The target is a putative ATP-dependent zinc protease domain-containing protein from Marispirochaeta: MNEAKRAGWKEYVSLPELGLHRIVAKLDTGARSAALHASDILVYDSPGGPRVAFTVFPHRGLSGSGTRCTAPLVDRREVTNSGGAVQVRYIISTLLVLGSEAWTAEISLTDRTRMRYPMLLGRATLGDRFLVDPGRSYLMKRRKGKTQ

The starting design is a 94-residue minibinder: NEEELSLIEKLADAIFKKFGEDEKDFLKELKKEKKLSEKQKKKLASILKEIAKEEGVKVKGIKPSKKDGDIVIPAVLEEKKSGKKFKVNITIVN

The predicted pose of the binder on its target:
């Protein structure tokens, strides 16, 4: 039986297949799924199935162009907002790295939230891999030998 | 194959560069509409043909519409170097 790792309520994560490294994620057990703040979202067909192209600004206010990413589209959901307009949420699947853990995660893309951090990890994404410490942050950042 | 995917992704980047610079007011206009007018459809098709030409791609059968707030663009792409054709459905997300 594996022991869950202790993580802070916010941590640095990486999405290496997207070229995103050391982005801040809020670990929020009150949410079910993961979300990534993205803009310029385009969905397109490909021989391997549908894909999404999108832009991520991993560091607040410092990059003018952001990082352009692509990933497989695994789901599309329609949500009606309070104004009666239909909003669509696109779900991607990609490798997520947090501390010593790496796994494939489903992540929704959103450009309409007031997210304080670029990414949110909900309980379905965290699974039984972590215990979340509400009084600490960046516990997984302390890695022995990281200058090696 | 990787060449087709790379071409589609280059086209995607060129689309958003064009709409972030030269045509950003037009994209904002399109995002507000429930349906696209024939004039708007023709202008969008013209912009996409120009972008595709610059990327070495011929595009045909462009039929843009609005669906669930998004701009959906079915089209046929032809790579000029190889002559290969493939159907695409490009969705610009609102």
């Amino acid at each position: 039986m594996n022991e869950a790792k202790r993580a802070g309520w916010k941590e640095y994560v990486s999405l290496p297949e997207l070229g995103l490294h050391r982005i801040v994620a809020k670990l929020d057990t009150g949410a079910r799924s993961a979300a990534l703040h993205a803009s310029d979202i385009l969905v397109y067909d490909s021989p391997g199935g549908p894909r999404v192209a999108f832009t991520v600004f991993p560091h607040r206010g410092l990059s003018g162009s952001g990082t352009r990413c692509t990933a497989p589209l695994v789901d599309r959901r329609e949500v009606t907002n309070s104004g009666g307009a239909v909003q669509v949420r696109y779900i991607i699947s990609t490798l997520l790295v947090l501390g010593s853990e790496a796994w494939t995660a489903e992540i929704s893309l959103t450009d309409r939230t007031r997210m304080r951090y670029p990414m949110l990890l909900g309980r379905a994404t965290l699974g039984d891999r972590f215990l979340v410490d509400p009084g600490r942050s960046y516990l997984m950042k302390r890695r022995k030998g990281k200058t090696q | 194959n990787e060449e087709e995917l790379s071409l589609i992704e280059k086209l995607a980047d060129a689309i958003f560069k064009k709409f972030g610079e030269d045509e950003k007011d037009f994209l904002k206009e399109l995002k507000k509409e429930k349906k696209l007018s024939e004039k708007q459809k023709k202008k969008l098709a013209s912009i996409l043909k120009e972008i595709a030409k610059e990327e070495g791609v011929k595009v045909k059968g462009i039929k843009p519409s609005k669906k669930d707030g998004d701009i959906v663009i079915p089209a046929v792409l032809e790579e000029k170097k190889s002559g290969k054709k493939f159907k695409v459905n490009i969705t610009i997300v609102n």

The site centres on the target's strand from Leu42 to Ser46 and its flanking loops. The binder's first helix lies across target Leu42 and Tyr44, while binder Asn89, Thr91 and Val93 make backbone hydrogen bonds along the same stretch. All structures and effects on binding here are computed, not measured.

What does V93E do, in the loop after the binder's fourth strand?

Result: The modelled interface deteriorates sharply. Val93 pairs its backbone with target Ile41 and rests against Ile41 and Tyr90, whereas the variant cannot be placed reliably. A charge is probably costly on this nonpolar patch, and valine stays.

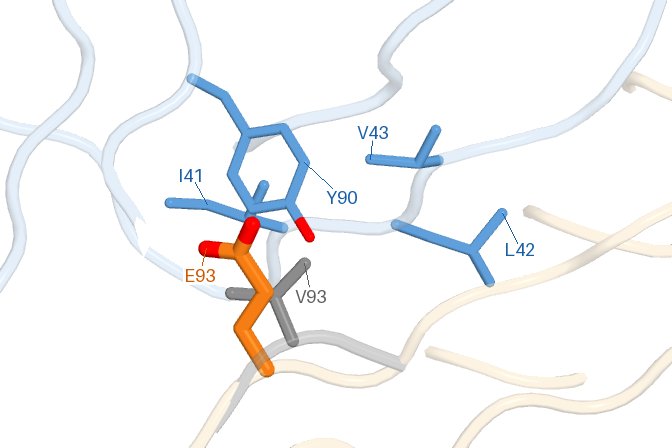
V93E is laid onto the earlier pose near target Ile41 and Tyr90, with the old side chain gray, the new one orange and target residues blue. Throughout, dashed lines are the polar contacts of just the one model drawn; a bond that most other predictions lack is treated as absent in the text.

How do E9L and D13P fare together in the first helix?

Result: The modelled interface deteriorates, and both are dropped. Binder Glu9 loses its hydrogen bond to target Tyr44 and its salt bridge to Arg51, and Asp13 loses its bridge to target Arg68. The binder takes a different pose, with the new residues against target Pro16, Leu95 and Val97. Lost polar contacts, a helix strained by proline, or both could be responsible.

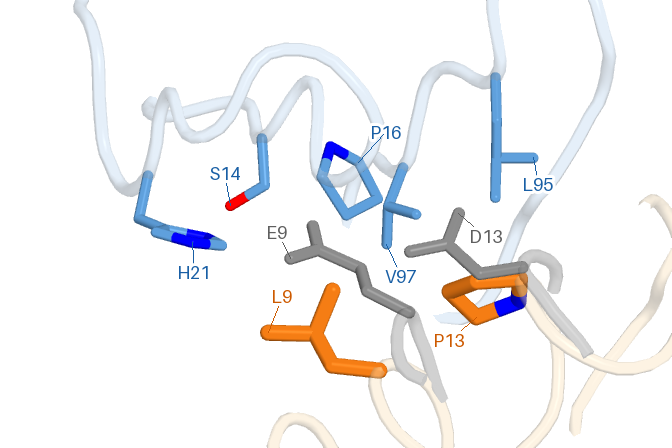
E9L and D13P appear near target Pro16, Leu95 and Val97, with the old binder laid onto the new pose.

What about G20A, further along that helix?

Result: The modelled interface improves, making this the baseline. Neither residue keeps contact with the target, but alanine may steady the helix. Other contacts shift: binder Glu4 and Leu5 reach target Pro47, Leu5 leaves Tyr44, Ala12 moves from Leu42 to Tyr44, and Asp13 releases Arg68.

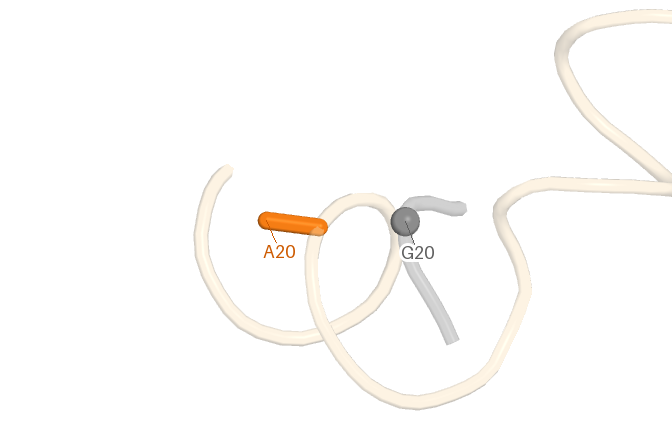
G20A is shown with no target residue close enough to draw.

Does D68E, which lengthens an acidic side chain in a binder loop, make a difference?

Result: The modelled interface holds about steady, so Asp68 stays. Glutamate adds contact with target Val88, but both acids pair with target Arg76 and sit near the like-charged Glu78, probably leaving the electrostatics much the same.

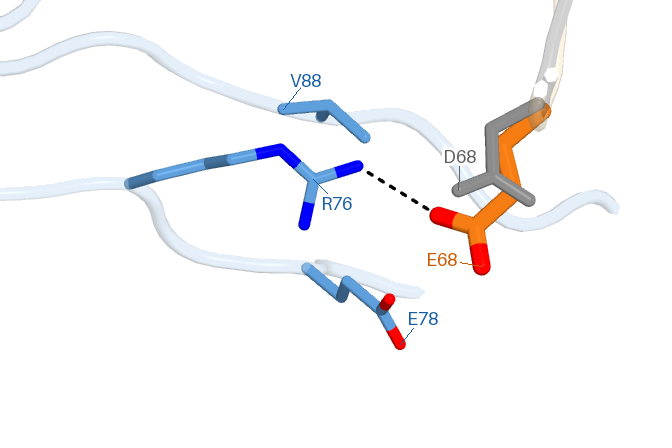
D68E is shown with target Arg76, Glu78 and Val88.

What follows from V93I, which adds one carbon?

Result: The modelled interface deteriorates greatly, and the change is discarded. No dependable pose replaces valine's fit against target Ile41 and Tyr90. Since nonpolar isoleucine fails as glutamate does, size or shape may matter here as well as charge.

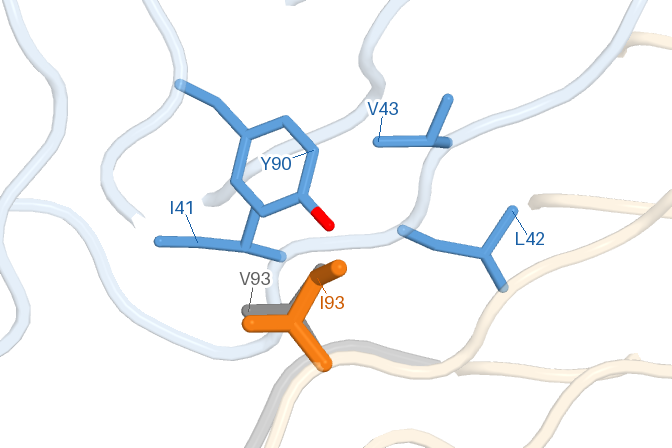
V93I is shown beside target Ile41, Val43 and Tyr90.

Where do E4L and F16Y, both in the first helix, take the design?

Result: Together they improve the modelled interface and join the baseline. Binder position 4 still touches target Pro47, and position 16 still touches Asp40 and Arg68. Leucine plausibly suits the proline ring, and tyrosine's hydroxyl its charged neighbours, but their contributions cannot be separated.

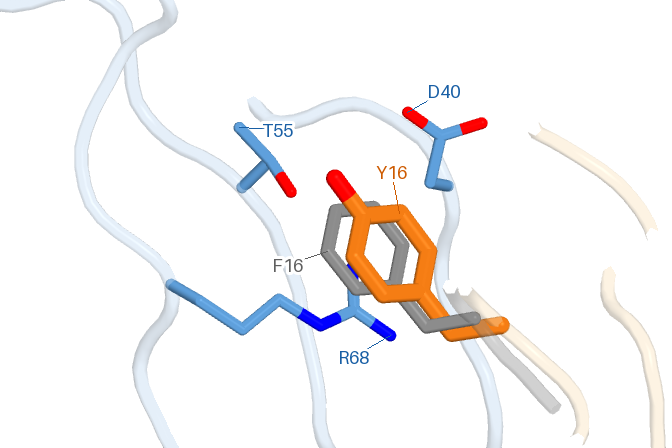
F16Y is shown with target Asp40, Thr55 and Arg68.

How does the design respond to F19L in the same helix?

Result: The modelled interface deteriorates markedly, so Phe19 remains. Neither side chain has a lasting target contact. Binder Tyr16 gains a hydrogen bond to target Asp40, but binder Ile15 comes away from target Leu42. The ring may support the helix from within the binder.

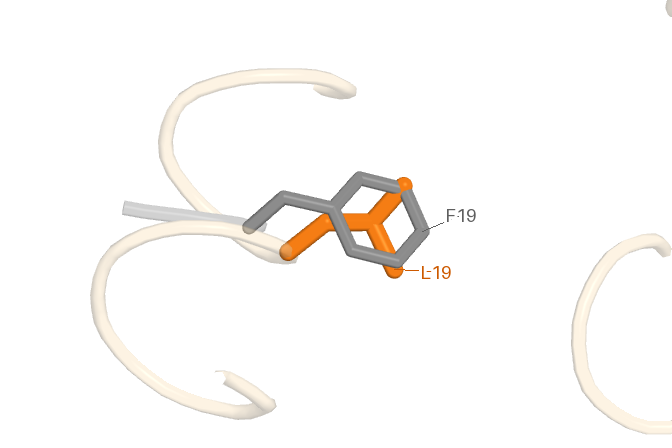
F19L is shown with no target residue in drawing range.

What happens with E9W, an aromatic ring in place of an acid?

Result: A steep deterioration of the modelled interface keeps Glu9 in the baseline. Glutamate lies against target Tyr44, hydrogen-bonds to it and pairs with Arg51, while the variant's placement is uncertain. Tryptophan cannot form the salt bridge and may also be too bulky.

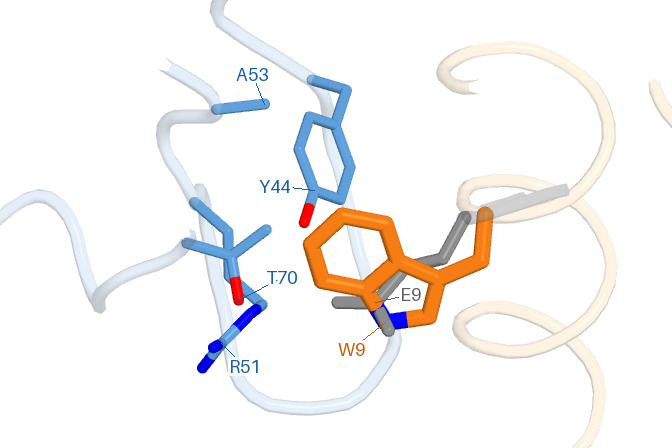
E9W is laid onto the earlier pose near target Tyr44 and Arg51.

And D13E, one helical turn along?

Result: The modelled interface is essentially unchanged, and Asp13 is retained. Aspartate has no steady partner in this baseline, and glutamate only grazes target Arg68, apparently too lightly to matter.

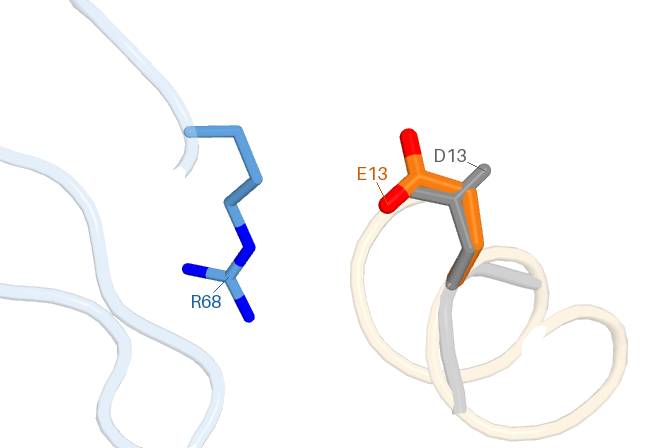
D13E is shown with target Arg68.

What does V76E do in the binder's third strand?

Result: It leaves the modelled interface about level and is not kept. Neither residue engages the target, which may explain why the new charge is tolerated.

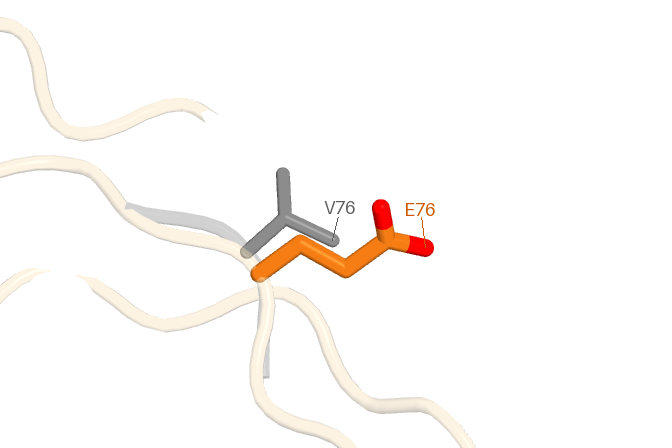
V76E is shown with no target residue near enough to include.

How about K49R in the second helix?

Result: The modelled interface scarcely changes, so Lys49 stays. The positive charge is conserved, and neither side chain holds a contact with the target.

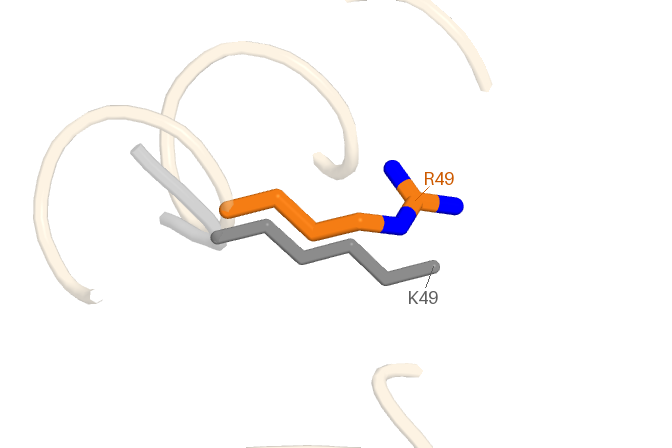
K49R is shown without target residues, none being close enough.

What comes of pairing L5I with A12V in the first helix?

Result: The modelled interface improves, and both are carried forward. Ile5 keeps leucine's contact with target Pro47. Where Ala12 touches only target Tyr44, Val12 spans Leu42 and Tyr44, and binder Ile92 replaces Ile90 against Leu42. Fuller nonpolar packing is a plausible reason, though neither change is tested alone.

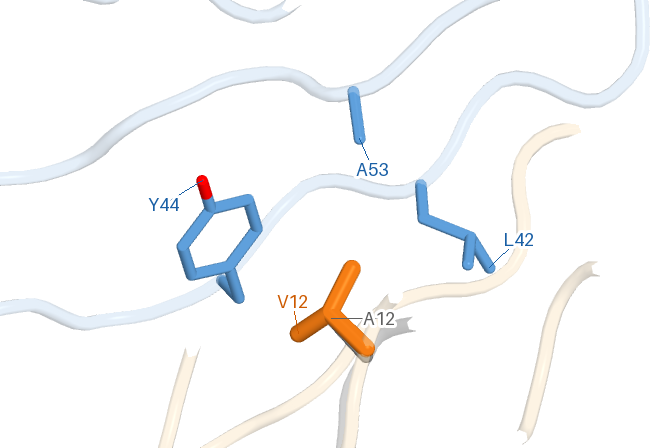
A12V is shown with target Leu42, Tyr44 and Ala53.

What if I5M is combined with I90L in the fourth strand?

Result: The pair makes the modelled interface deteriorate and is set aside. Met5 reaches target Ser46 as well as Pro47, and Leu90 settles against Tyr44, which Ile90 only brushes. Binder Ile8, Asp13 and Tyr16 also gain contacts, but Val12 loses target Leu42. That loss may outweigh the additions.

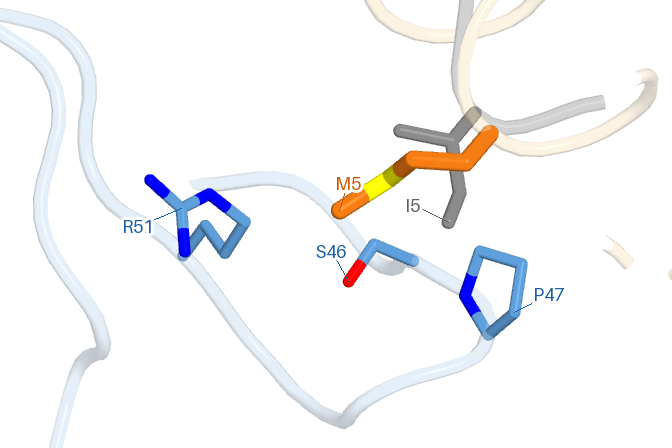
I5M is shown with target Ser46, Pro47 and Arg51.

How does D13E fare alongside D22Q, also in the first helix?

Result: The modelled interface stays much as it is, and so neither is adopted. Glu13 again only skims target Arg68, and position 22 has no steady target partner before or after. Binder Asp68 gains contact with target Val88, without evident benefit.

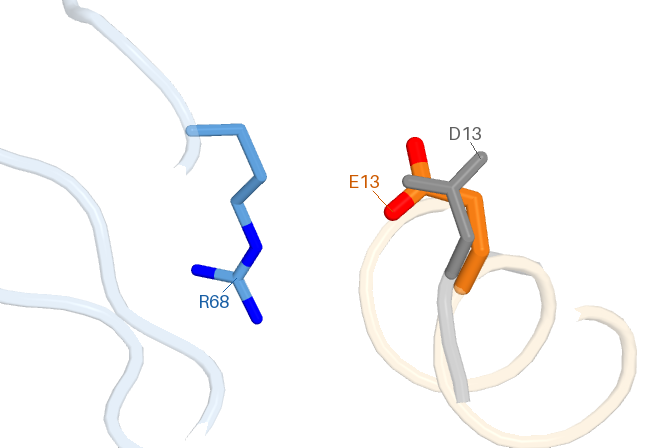
D13E is shown beside target Arg68.

What is the effect of the neighbouring changes V12W and D13G?

Result: The modelled interface deteriorates severely, and the baseline stands. Val12's fit against target Leu42 and Tyr44 gives way to a complex with no trustworthy arrangement. Asp13 has no steady contact to lose, but glycine may loosen the helix, and tryptophan may crowd the interface.

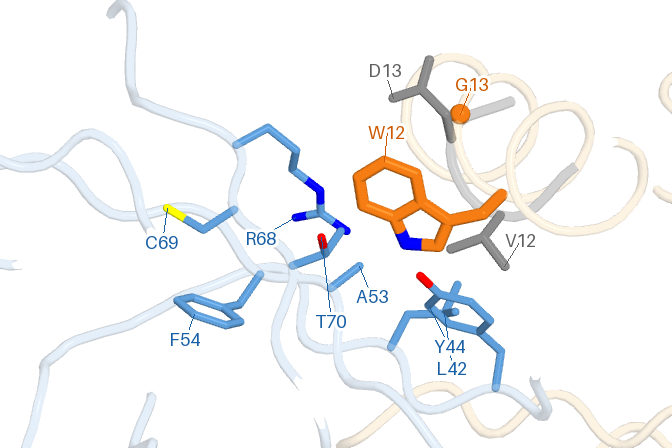
V12W and D13G are shown near target Leu42, Tyr44, Ala53 and Arg68.

The best design carries E4L, L5I, A12V, F16Y and G20A, and its confidently modelled interface is greatly improved over the start: NEELISLIEKLVDAIYKKFAEDEKDFLKELKKEKKLSEKQKKKLASILKEIAKEEGVKVKGIKPSKKDGDIVIPAVLEEKKSGKKFKVNITIVN

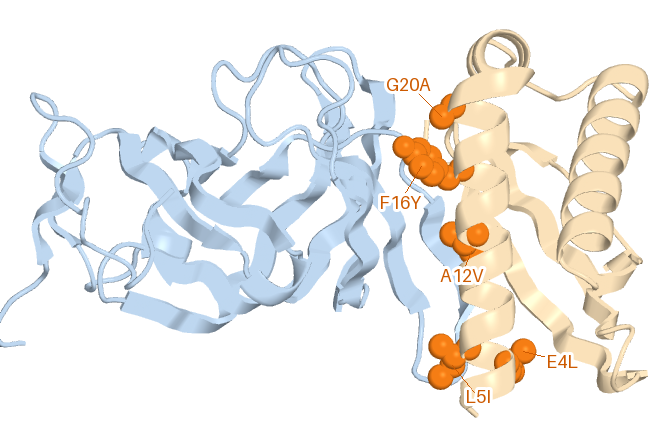
The whole complex shows the target in pale blue and the binder in pale orange, with side chains that differ from the start as orange spheres.

What, then, does this target want? The predictions favor a helix with moderately sized nonpolar side chains: binder Leu4 and Ile5 on target Pro47, and Ile8, Val12 and Ile15 over target Leu42 and Tyr44. Binder Glu9 supplies an acid for target Tyr44 and Arg51, and Tyr16 a ring against target Asp40 and Arg68. Alongside, binder Asn89, Thr91 and Val93 pair backbones with target Asp45, Val43 and Ile41, while binder Ile92, Asp68 and Asp70 meet target Leu42, Arg76 and Tyr90, respectively.

The predictions also favor keeping binder Phe19 and Ala20, although neither steadily touches the target. They disfavor glutamate or even isoleucine at position 93 and tryptophan at 9. Less certainly, because the evidence comes from paired changes, they disfavor a bulky residue at 12 and helix breakers at 13. Preserving the packing around target Leu42 appears to matter more than adding contacts elsewhere.